# Fitting a nanobody to the helical face of a Fic protein

How can a binder cover exposed hydrophobic side chains without stranding the polar groups between them? That is the problem posed by this largely helical site on a bacterial Fic family protein. Its leucines and isoleucines favor burial, while its threonines and aspartates need water or a hydrogen-bonding partner.

Target sequence: MERDDSFKSSISTIYQSFGGNHLYPTLEDKASALLYFIVKNHSFIDGNKRIGATIFLYFLEKNNALYKNGKERINNDALATLTILVATSRPEDKDIMMQLIKTIIQ

Starting nanobody: QLQLVESGGGLVQAGGSLRLSCTASGSTFTMGWFRQGPGKEREFVAYIVLSSGSTYYADSVKGRFTISRDNAKNTLYLQMNSLKSEDTAVYYCAAVGYRREEYYAVWGKGTRVTVSS

Predicted starting complex, target first:
Amino acid sequence: MERDDSFKSSISTIYQSFGGNHLYPTLEDKASALLYFIVKNHSFIDGNKRIGATIFLYFLEKNNALYKNGKERINNDALATLTILVATSRPEDKDIMMQLIKTIIQ
Amino acid sequence: QLQLVESGGGLVQAGGSLRLSCTASGSTFTMGWFRQGPGKEREFVAYIVLSSGSTYYADSVKGRFTISRDNAKNTLYLQMNSLKSEDTAVYYCAAVGYRREEYYAVWGKGTRVTVSS
Repeated sequence: MERDDSFKSSISTIYQSFGGNHLYPTLEDKASALLYFIVKNHSFIDGNKRIGATIFLYFLEKNNALYKNGKERINNDALATLTILVATSRPEDKDIMMQLIKTIIQ
Repeated sequence: QLQLVESGGGLVQAGGSLRLSCTASGSTFTMGWFRQGPGKEREFVAYIVLSSGSTYYADSVKGRFTISRDNAKNTLYLQMNSLKSEDTAVYYCAAVGYRREEYYAVWGKGTRVTVSS
């Protein structure tokens, strides 16, 4: 309860910082936005990529979405390299990065 | 420092084919293609995770484009078939490398593809 309530509060705060939950209606929208915004908000600290990836995977797990058709939606290598690409992307590339994340996990 | 050089762009008629190349000067973990059409935002095209061979494509190019890699030549390819005028864009190569315990990304300067109707 305590950890889950803190996690949900953190997630809600992240979405509100970026225009609210209504901008991300699907699970894939929410997951891609979560990964993108955690990485970009904390891209100055090397550990943030790992934290962003961990929170992203936890979000998928809590929504019973780590797997689709018996296969992992994203493997560790893909997630690691994706977070770095996101971290080094320009702010103008937000939509491209979210499209890429959604494509990889769909 | 990793450097990427794209080539293979040009003018092609709709329905035609073109093969883009991107040669990396060093080791990479993943590579991908992006594009920016006239008056449009840059968009994702195709992505490959080199360690697993997993490939990913934007919906607009699935079934028409194929990303592949020649490890011996350190070169990424994009085979573009059944080209449409909507595919007209500058195509950019991007890659992620790893050196001295740090991941980093590099972008190429782009190669222009024009599809005439």

All structures here are computer models, and every effect on binding is predicted from them rather than measured. Residues are numbered sequentially along each chain, not by an antibody scheme. Each design is compared with the parent, the best design so far.

## 1. Position 96

What happens with tryptophan in place of Val96, in the binder's CDR3 loop?

Prediction: Computed binding goes down. Valine rests against target Thr81 and Ile84, whereas the variant cannot be placed reliably on the target. The indole may be too bulky this close to the helix.

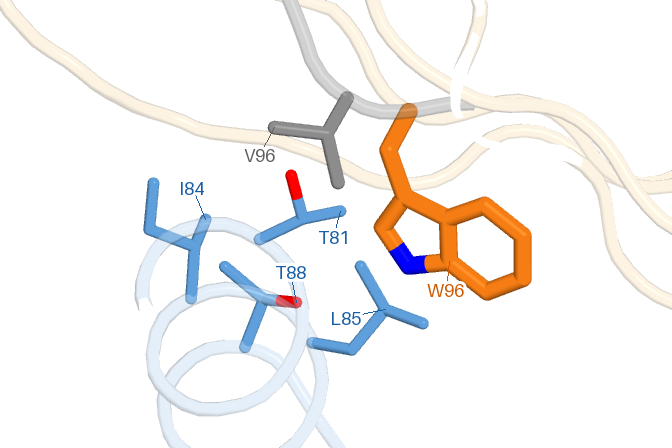
Tryptophan in place of Val96 near target Thr81, Ile84, Leu85 and Thr88, with the old side chain gray, the new one orange and target residues blue. Throughout, dashed lines are the polar contacts of just the one model drawn; the text follows the consensus of the predictions, so the two can differ.

## 2. Positions 47 and 51

How does the binder fare with arginine in place of Tyr47 and asparagine in place of Ser51, around CDR2?

Prediction: It is a far poorer predicted binder. Tyr47 lies against target Leu100 and Ile104, and Ser51 hydrogen-bonds to target Asp77. No dependable model of the new complex emerges. Burying a charge on that hydrophobic patch is probably costly, though asparagine may contribute.

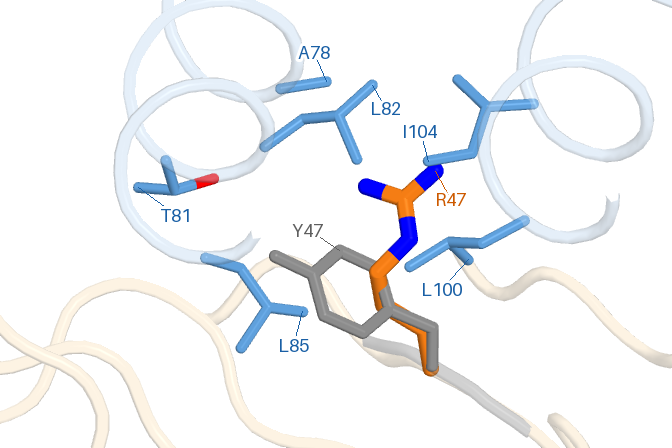
Arginine in place of Tyr47, overlaid on the parent's pose, near target Leu85, Leu100 and Ile104.

## 3. Position 103

What follows from phenylalanine in place of Tyr103, in CDR3?

Prediction: The mutation is predicted to weaken binding greatly. Tyrosine leans on target Ile84, and the variant's placement is uncertain. Phenylalanine removes only the hydroxyl and should pack similarly, so this contact does not explain the loss.

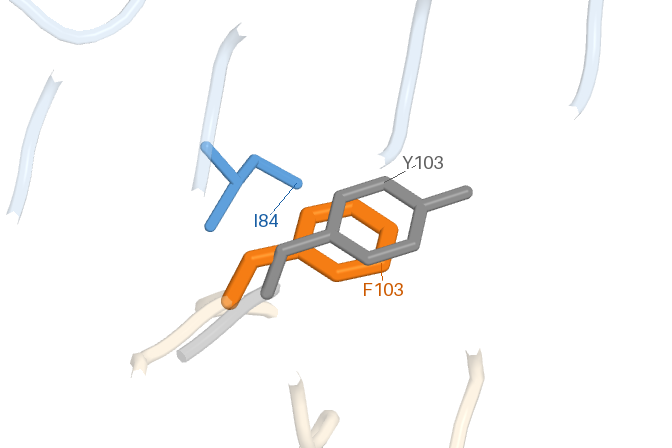
Phenylalanine in place of Tyr103 beside target Ile84.

## 4. Positions 49 and 103

What if isoleucine in place of Val49, in CDR2, accompanies phenylalanine in place of Tyr103?

Prediction: Computed binding goes down sharply. Val49 meets target Asp77 and Ala78, and Tyr103 meets target Ile84, but the new contacts cannot be established. Phenylalanine alone already causes a large drop, so we learn little about isoleucine.

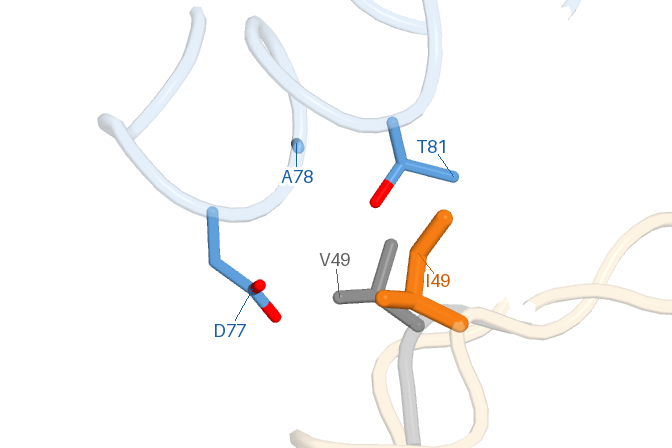
Isoleucine in place of Val49 near target Asp77, Ala78 and Thr81.

## 5. Position 96

What does tyrosine in place of Val96 do?

Prediction: Predicted binding is greatly reduced. Valine's fit against target Thr81 and Ile84 gives way to an uncertain arrangement. Together with the tryptophan result, this suggests that large aromatic rings suit this position poorly.

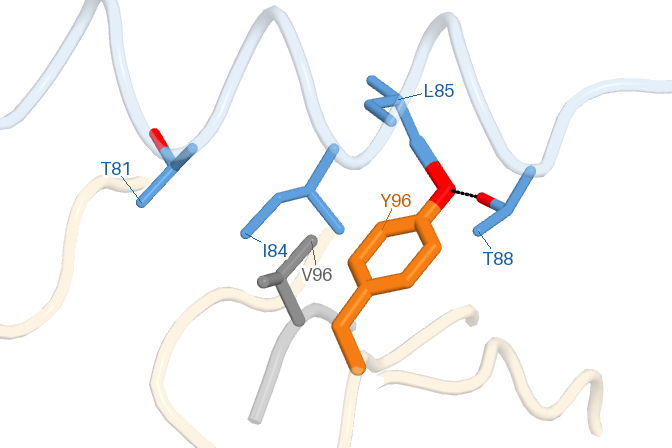
Tyrosine in place of Val96 near target Thr81, Ile84, Leu85 and Thr88.

## 6. Positions 51 and 96

How about tryptophan in place of Ser51 with alanine in place of Val96?

Prediction: The pair is predicted to impair binding. No trustworthy geometry results. Tryptophan removes the hydroxyl that bonds to target Asp77, and alanine offers less surface than valine to target Thr81 and Ile84. Either could be responsible.

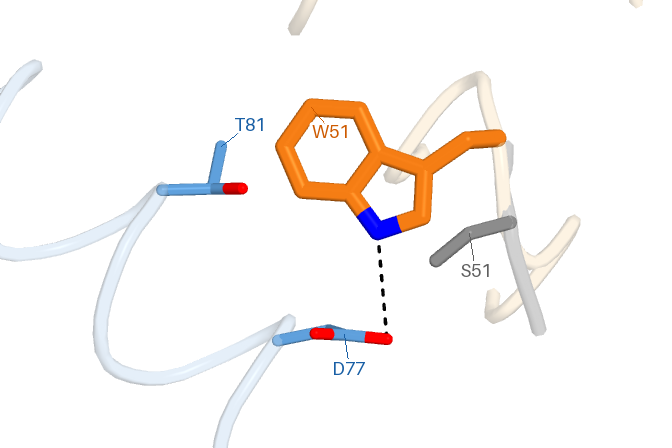
Tryptophan in place of Ser51 near target Asp77 and Thr81.

## 7. Positions 96, 103 and 104

How does CDR3 respond to glutamine in place of Val96, valine in place of Tyr103 and tryptophan in place of Tyr104?

Prediction: This is a much poorer predicted binder. In the parent, Val96 and Tyr103 press on target Ile84, while Tyr104 only grazes it. The variant has no reliable placement. Changing both polarity and shape around that isoleucine plausibly spoils the fit, but no single mutation can be blamed.

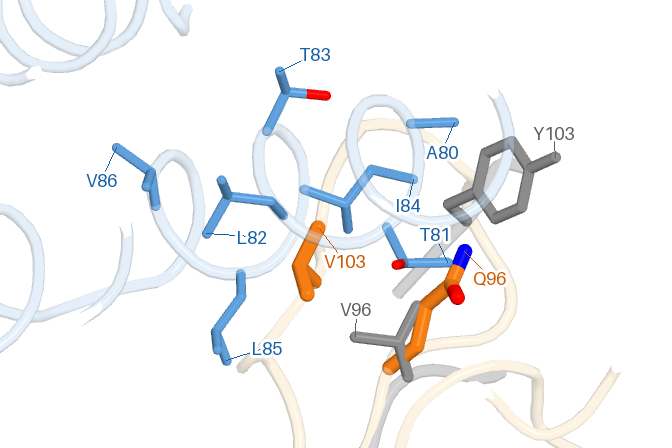
Valine in place of Tyr103 and glutamine in place of Val96, overlaid on the parent's pose, near target Ala80, Thr81, Ile84 and Leu85.

## 8. Position 105

What comes of leucine in place of Ala105, late in CDR3?

Prediction: Computed binding goes up, and this design replaces the starting nanobody as parent. Alanine touches target Thr88, while leucine also reaches target Leu85 and Ser89, probably burying more nonpolar surface. Elsewhere, binder Thr30 eases off target Thr81, and binder Arg42 is no longer close to the like-charged target Arg90.

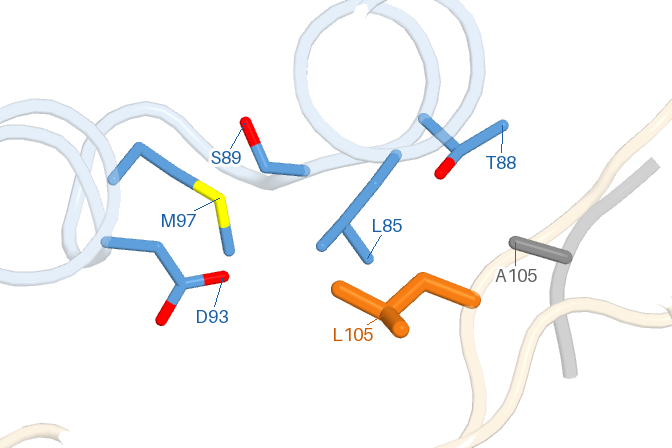
Leucine in place of Ala105 near target Leu85, Thr88 and Ser89.

## 9. Positions 29 and 30

What should we expect from isoleucine in place of Phe29 and serine in place of Thr30, in CDR1?

Prediction: The pair is predicted to strengthen binding, and both mutations carry forward. The old residues only brush target Thr81 in the parent. Ser30 does likewise, but Ile29 settles against target Ile84, a hydrophobic match.

The wider interface also shifts. Binder Trp107 gains target Ile96, and binder Arg42 again nears target Arg90. Binder Tyr47 loses its hydrogen bond to target Thr81 and its contact with target Ile104, while binder Val49 leaves target Asp77. The gain cannot be assigned to either mutation alone.

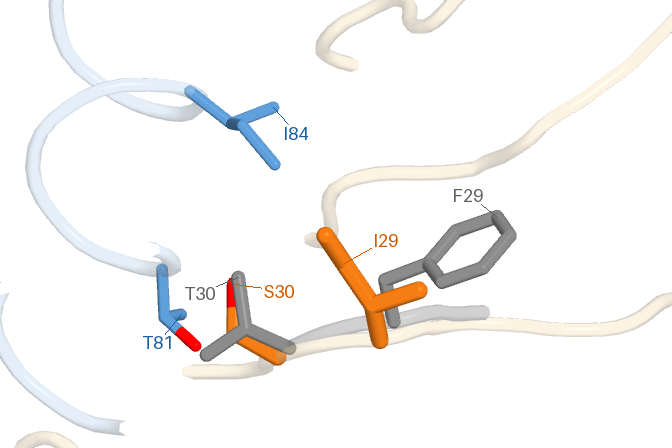
Isoleucine in place of Phe29 and serine in place of Thr30 near target Thr81 and Ile84.

## 10. Position 29

What is the effect of valine in place of Ile29?

Prediction: Predicted binding is essentially unchanged, and the parent keeps isoleucine. The shorter valine loses target Ile84 and finds no consistent partner, suggesting that this particular contact contributes little.

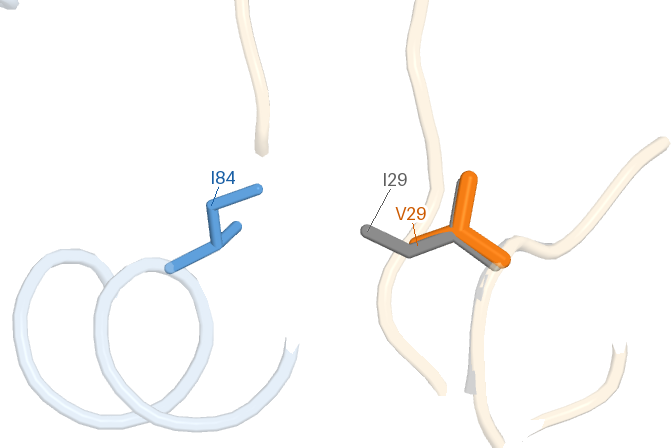
Valine in place of Ile29 near target Ile84.

## 11. Position 103

How does isoleucine in place of Tyr103 compare?

Prediction: It is predicted to impair binding severely. Tyrosine sits against target Ile84, whereas the variant yields no convincing complex. With phenylalanine also faring badly, hydrophobicity alone seems insufficient here.

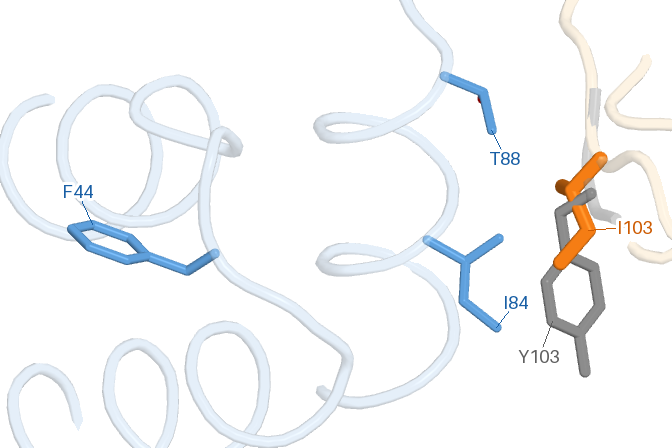
Isoleucine in place of Tyr103 near the target's Phe44, Ile84 and Thr88.

## 12. Positions 49, 51 and 96

What about tyrosine in place of Val49, isoleucine in place of Ser51 and isoleucine in place of Val96?

Prediction: Computed binding goes down steeply. In the parent, Val49 contacts target Ala78 and Thr81, Ser51 skims target Asp77, and Val96 meets target Leu85. Every replacement is larger, so crowding is plausible, but the variant's geometry is too uncertain to confirm it.

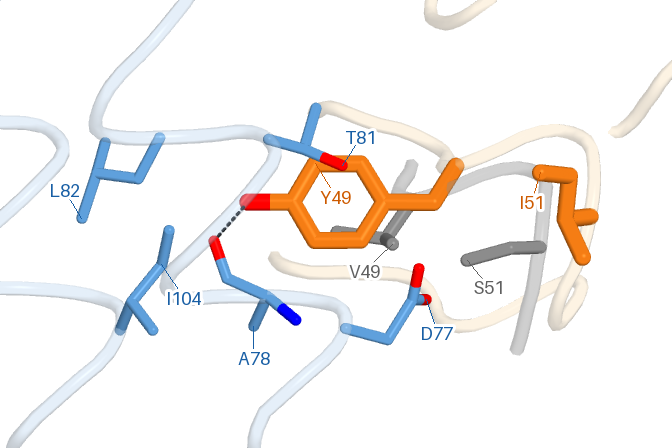
Tyrosine in place of Val49 and isoleucine in place of Ser51 near target Asp77, Ala78 and Thr81.

## 13. Positions 31, 49 and 105

What results from alanine in place of Met31, isoleucine in place of Val49 and alanine in place of Leu105?

Prediction: Predicted binding is improved, and all three mutations enter the parent. Ile49 keeps valine's contacts with target Ala78 and Thr81 and adds target Asp77. Binder position 31 has no persistent target contact before or after. Ala105 gives up leucine's packing and only grazes target Ile84, Leu85 and Thr88.

Meanwhile, binder Ile29 moves from target Ile84 to Asp77, binder Ser30 now nestles against and hydrogen-bonds to target Thr81, and binder Trp107 leaves target Ile96. A closer fit of CDR1 and CDR2 may outweigh the lost packing, although the mutations' separate effects are unknown.

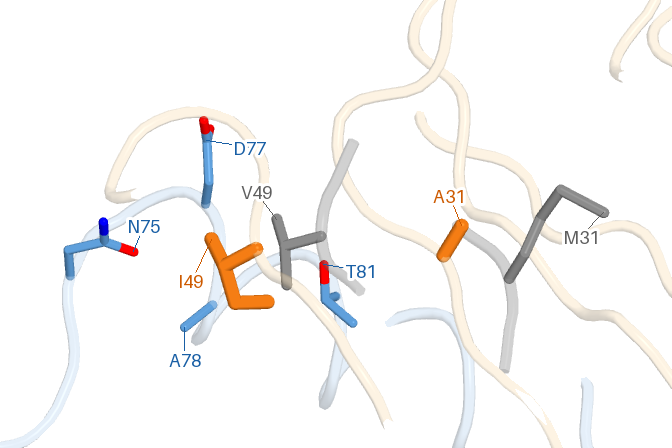
Isoleucine in place of Val49 and alanine in place of Met31, with target Asn75, Asp77, Ala78 and Thr81.

## 14. Positions 29 and 96

Where do serine in place of Ile29 and tyrosine in place of Val96 lead?

Prediction: They make a far poorer predicted binder. Ser29 loses isoleucine's contact with target Asp77, while Tyr96 touches target Thr81, Ile84 and Leu85, as valine does. Hydrogen bonds from binder Ser30 to target Thr81 and binder Ser51 to target Asn75 disappear, as does binder Tyr103's contact with target Ala80. The ring may displace neighboring loops, consistent with design 5, though serine could share the cost.

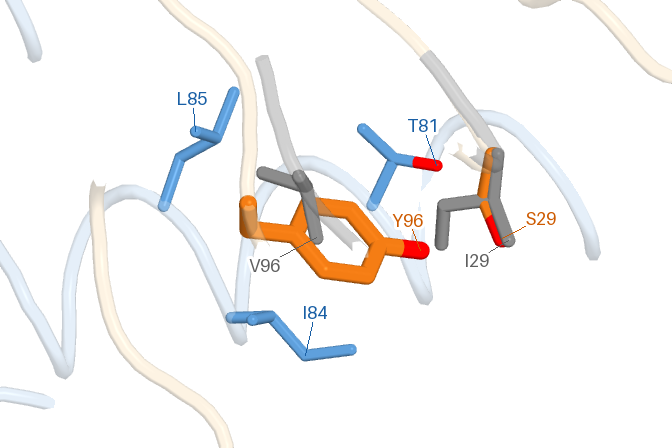
Tyrosine in place of Val96 and serine in place of Ile29, with the parent overlaid on the new pose, near target Thr81, Ile84 and Leu85.

## 15. Positions 49, 102 and 103

What happens with phenylalanine in place of Ile49, aspartate in place of Glu102 and glutamate in place of Tyr103?

Prediction: Predicted binding is strongly reduced. Phe49 trades target Asp77 for Ile104, and binder position 102 still lacks a stable target contact. Glu103 keeps target Ile84 but loses Ala80, setting a charge beside a hydrophobic side chain, which is probably unfavorable. Binder Ile29 also leaves target Asp77, and binder Ser51 loses its hydrogen bond to target Asn75, so several causes are possible.

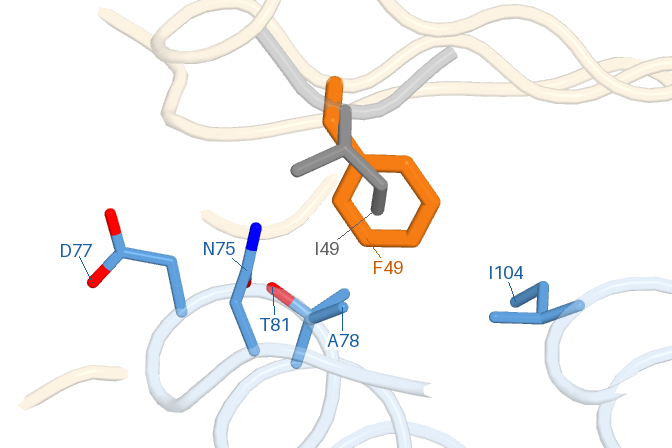
Phenylalanine in place of Ile49 near target Asp77, Ala78, Thr81 and Ile104.

## 16. Position 52

What does glutamine in place of Ser52 do in CDR2?

Prediction: Computed binding stays about level, and serine is retained. Glutamine lies against target Asn75, which serine hardly reaches. The added contact may be offset by the cost of ordering a flexible polar side chain.

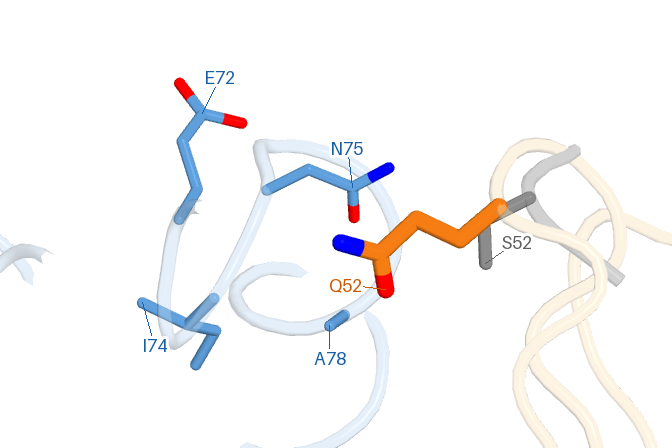
Glutamine in place of Ser52 near target Glu72, Ile74, Asn75 and Ala78.

## 17. Positions 47 and 96

How does glycine in place of Tyr47 combine with tryptophan in place of Val96?

Prediction: The combination is predicted to weaken binding greatly, so the parent stands. Tyr47 covers target Thr81, Leu85 and Leu100, and Val96 covers target Thr81, Ile84 and Leu85. The variant cannot be positioned with confidence. Glycine probably leaves a gap, while tryptophan is already unfavorable alone in design 1.

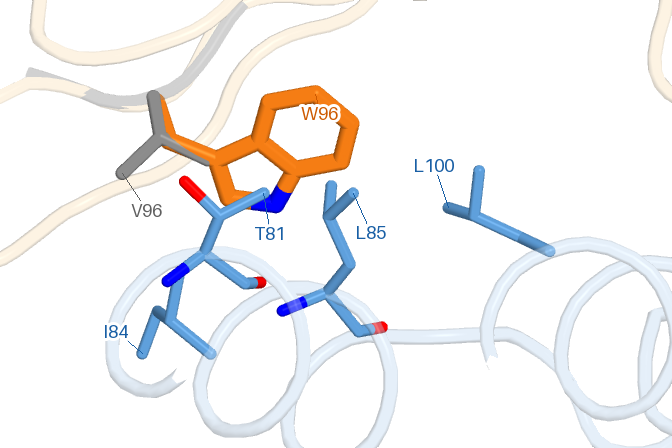
Tryptophan in place of Val96, overlaid on the parent's pose, near target Thr81, Ile84, Leu85 and Leu100.

## What does this target want from a binder?

Design 13 is the best overall and a far better predicted binder than the start, with moderate confidence in its modelled interface. It differs from the start by carrying Ile29, Ser30, Ala31 and Ile49.

Final nanobody: QLQLVESGGGLVQAGGSLRLSCTASGSTISAGWFRQGPGKEREFVAYIILSSGSTYYADSVKGRFTISRDNAKNTLYLQMNSLKSEDTAVYYCAAVGYRREEYYAVWGKGTRVTVSS

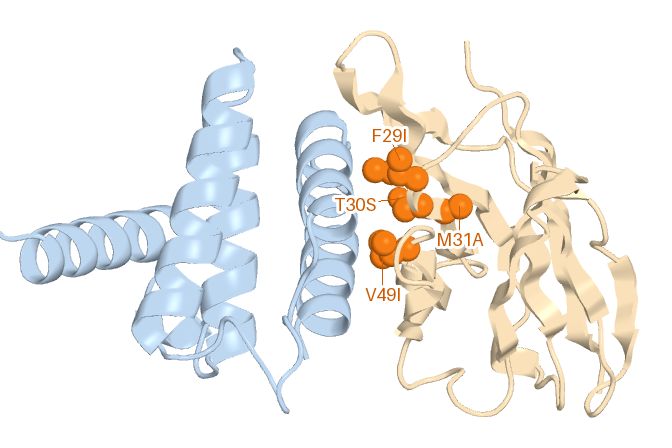
The final complex, with the target pale blue, the binder pale orange and side chains that differ from the start as orange spheres.

The predictions favor close, largely nonpolar packing around target Thr81, Ile84 and Leu85, supplied by a compact valine at binder position 96 and tyrosines at 47 and 103. The binder's aromatic Phe34, Phe44 and Tyr56 cover the adjoining patch of target Ile96, Leu100, Thr103 and Ile104, though no mutation tests them.

Toward the polar end, the favored design has branched aliphatic side chains at binder positions 29 and 49 and small hydrogen-bonding ones at 30 and 51. Ser30 pairs with target Thr81, and Ser51 with target Asn75 and Asp77. Binder positions 29 and 52 tolerate some variation, and leucine at 105 helps in one setting without being required.

The predictions disfavor large aromatics at binder position 96 and every tested replacement of Tyr103. Losing Tyr47 or putting a ring at 49 also looks unfavorable, although that evidence comes only from combined mutations.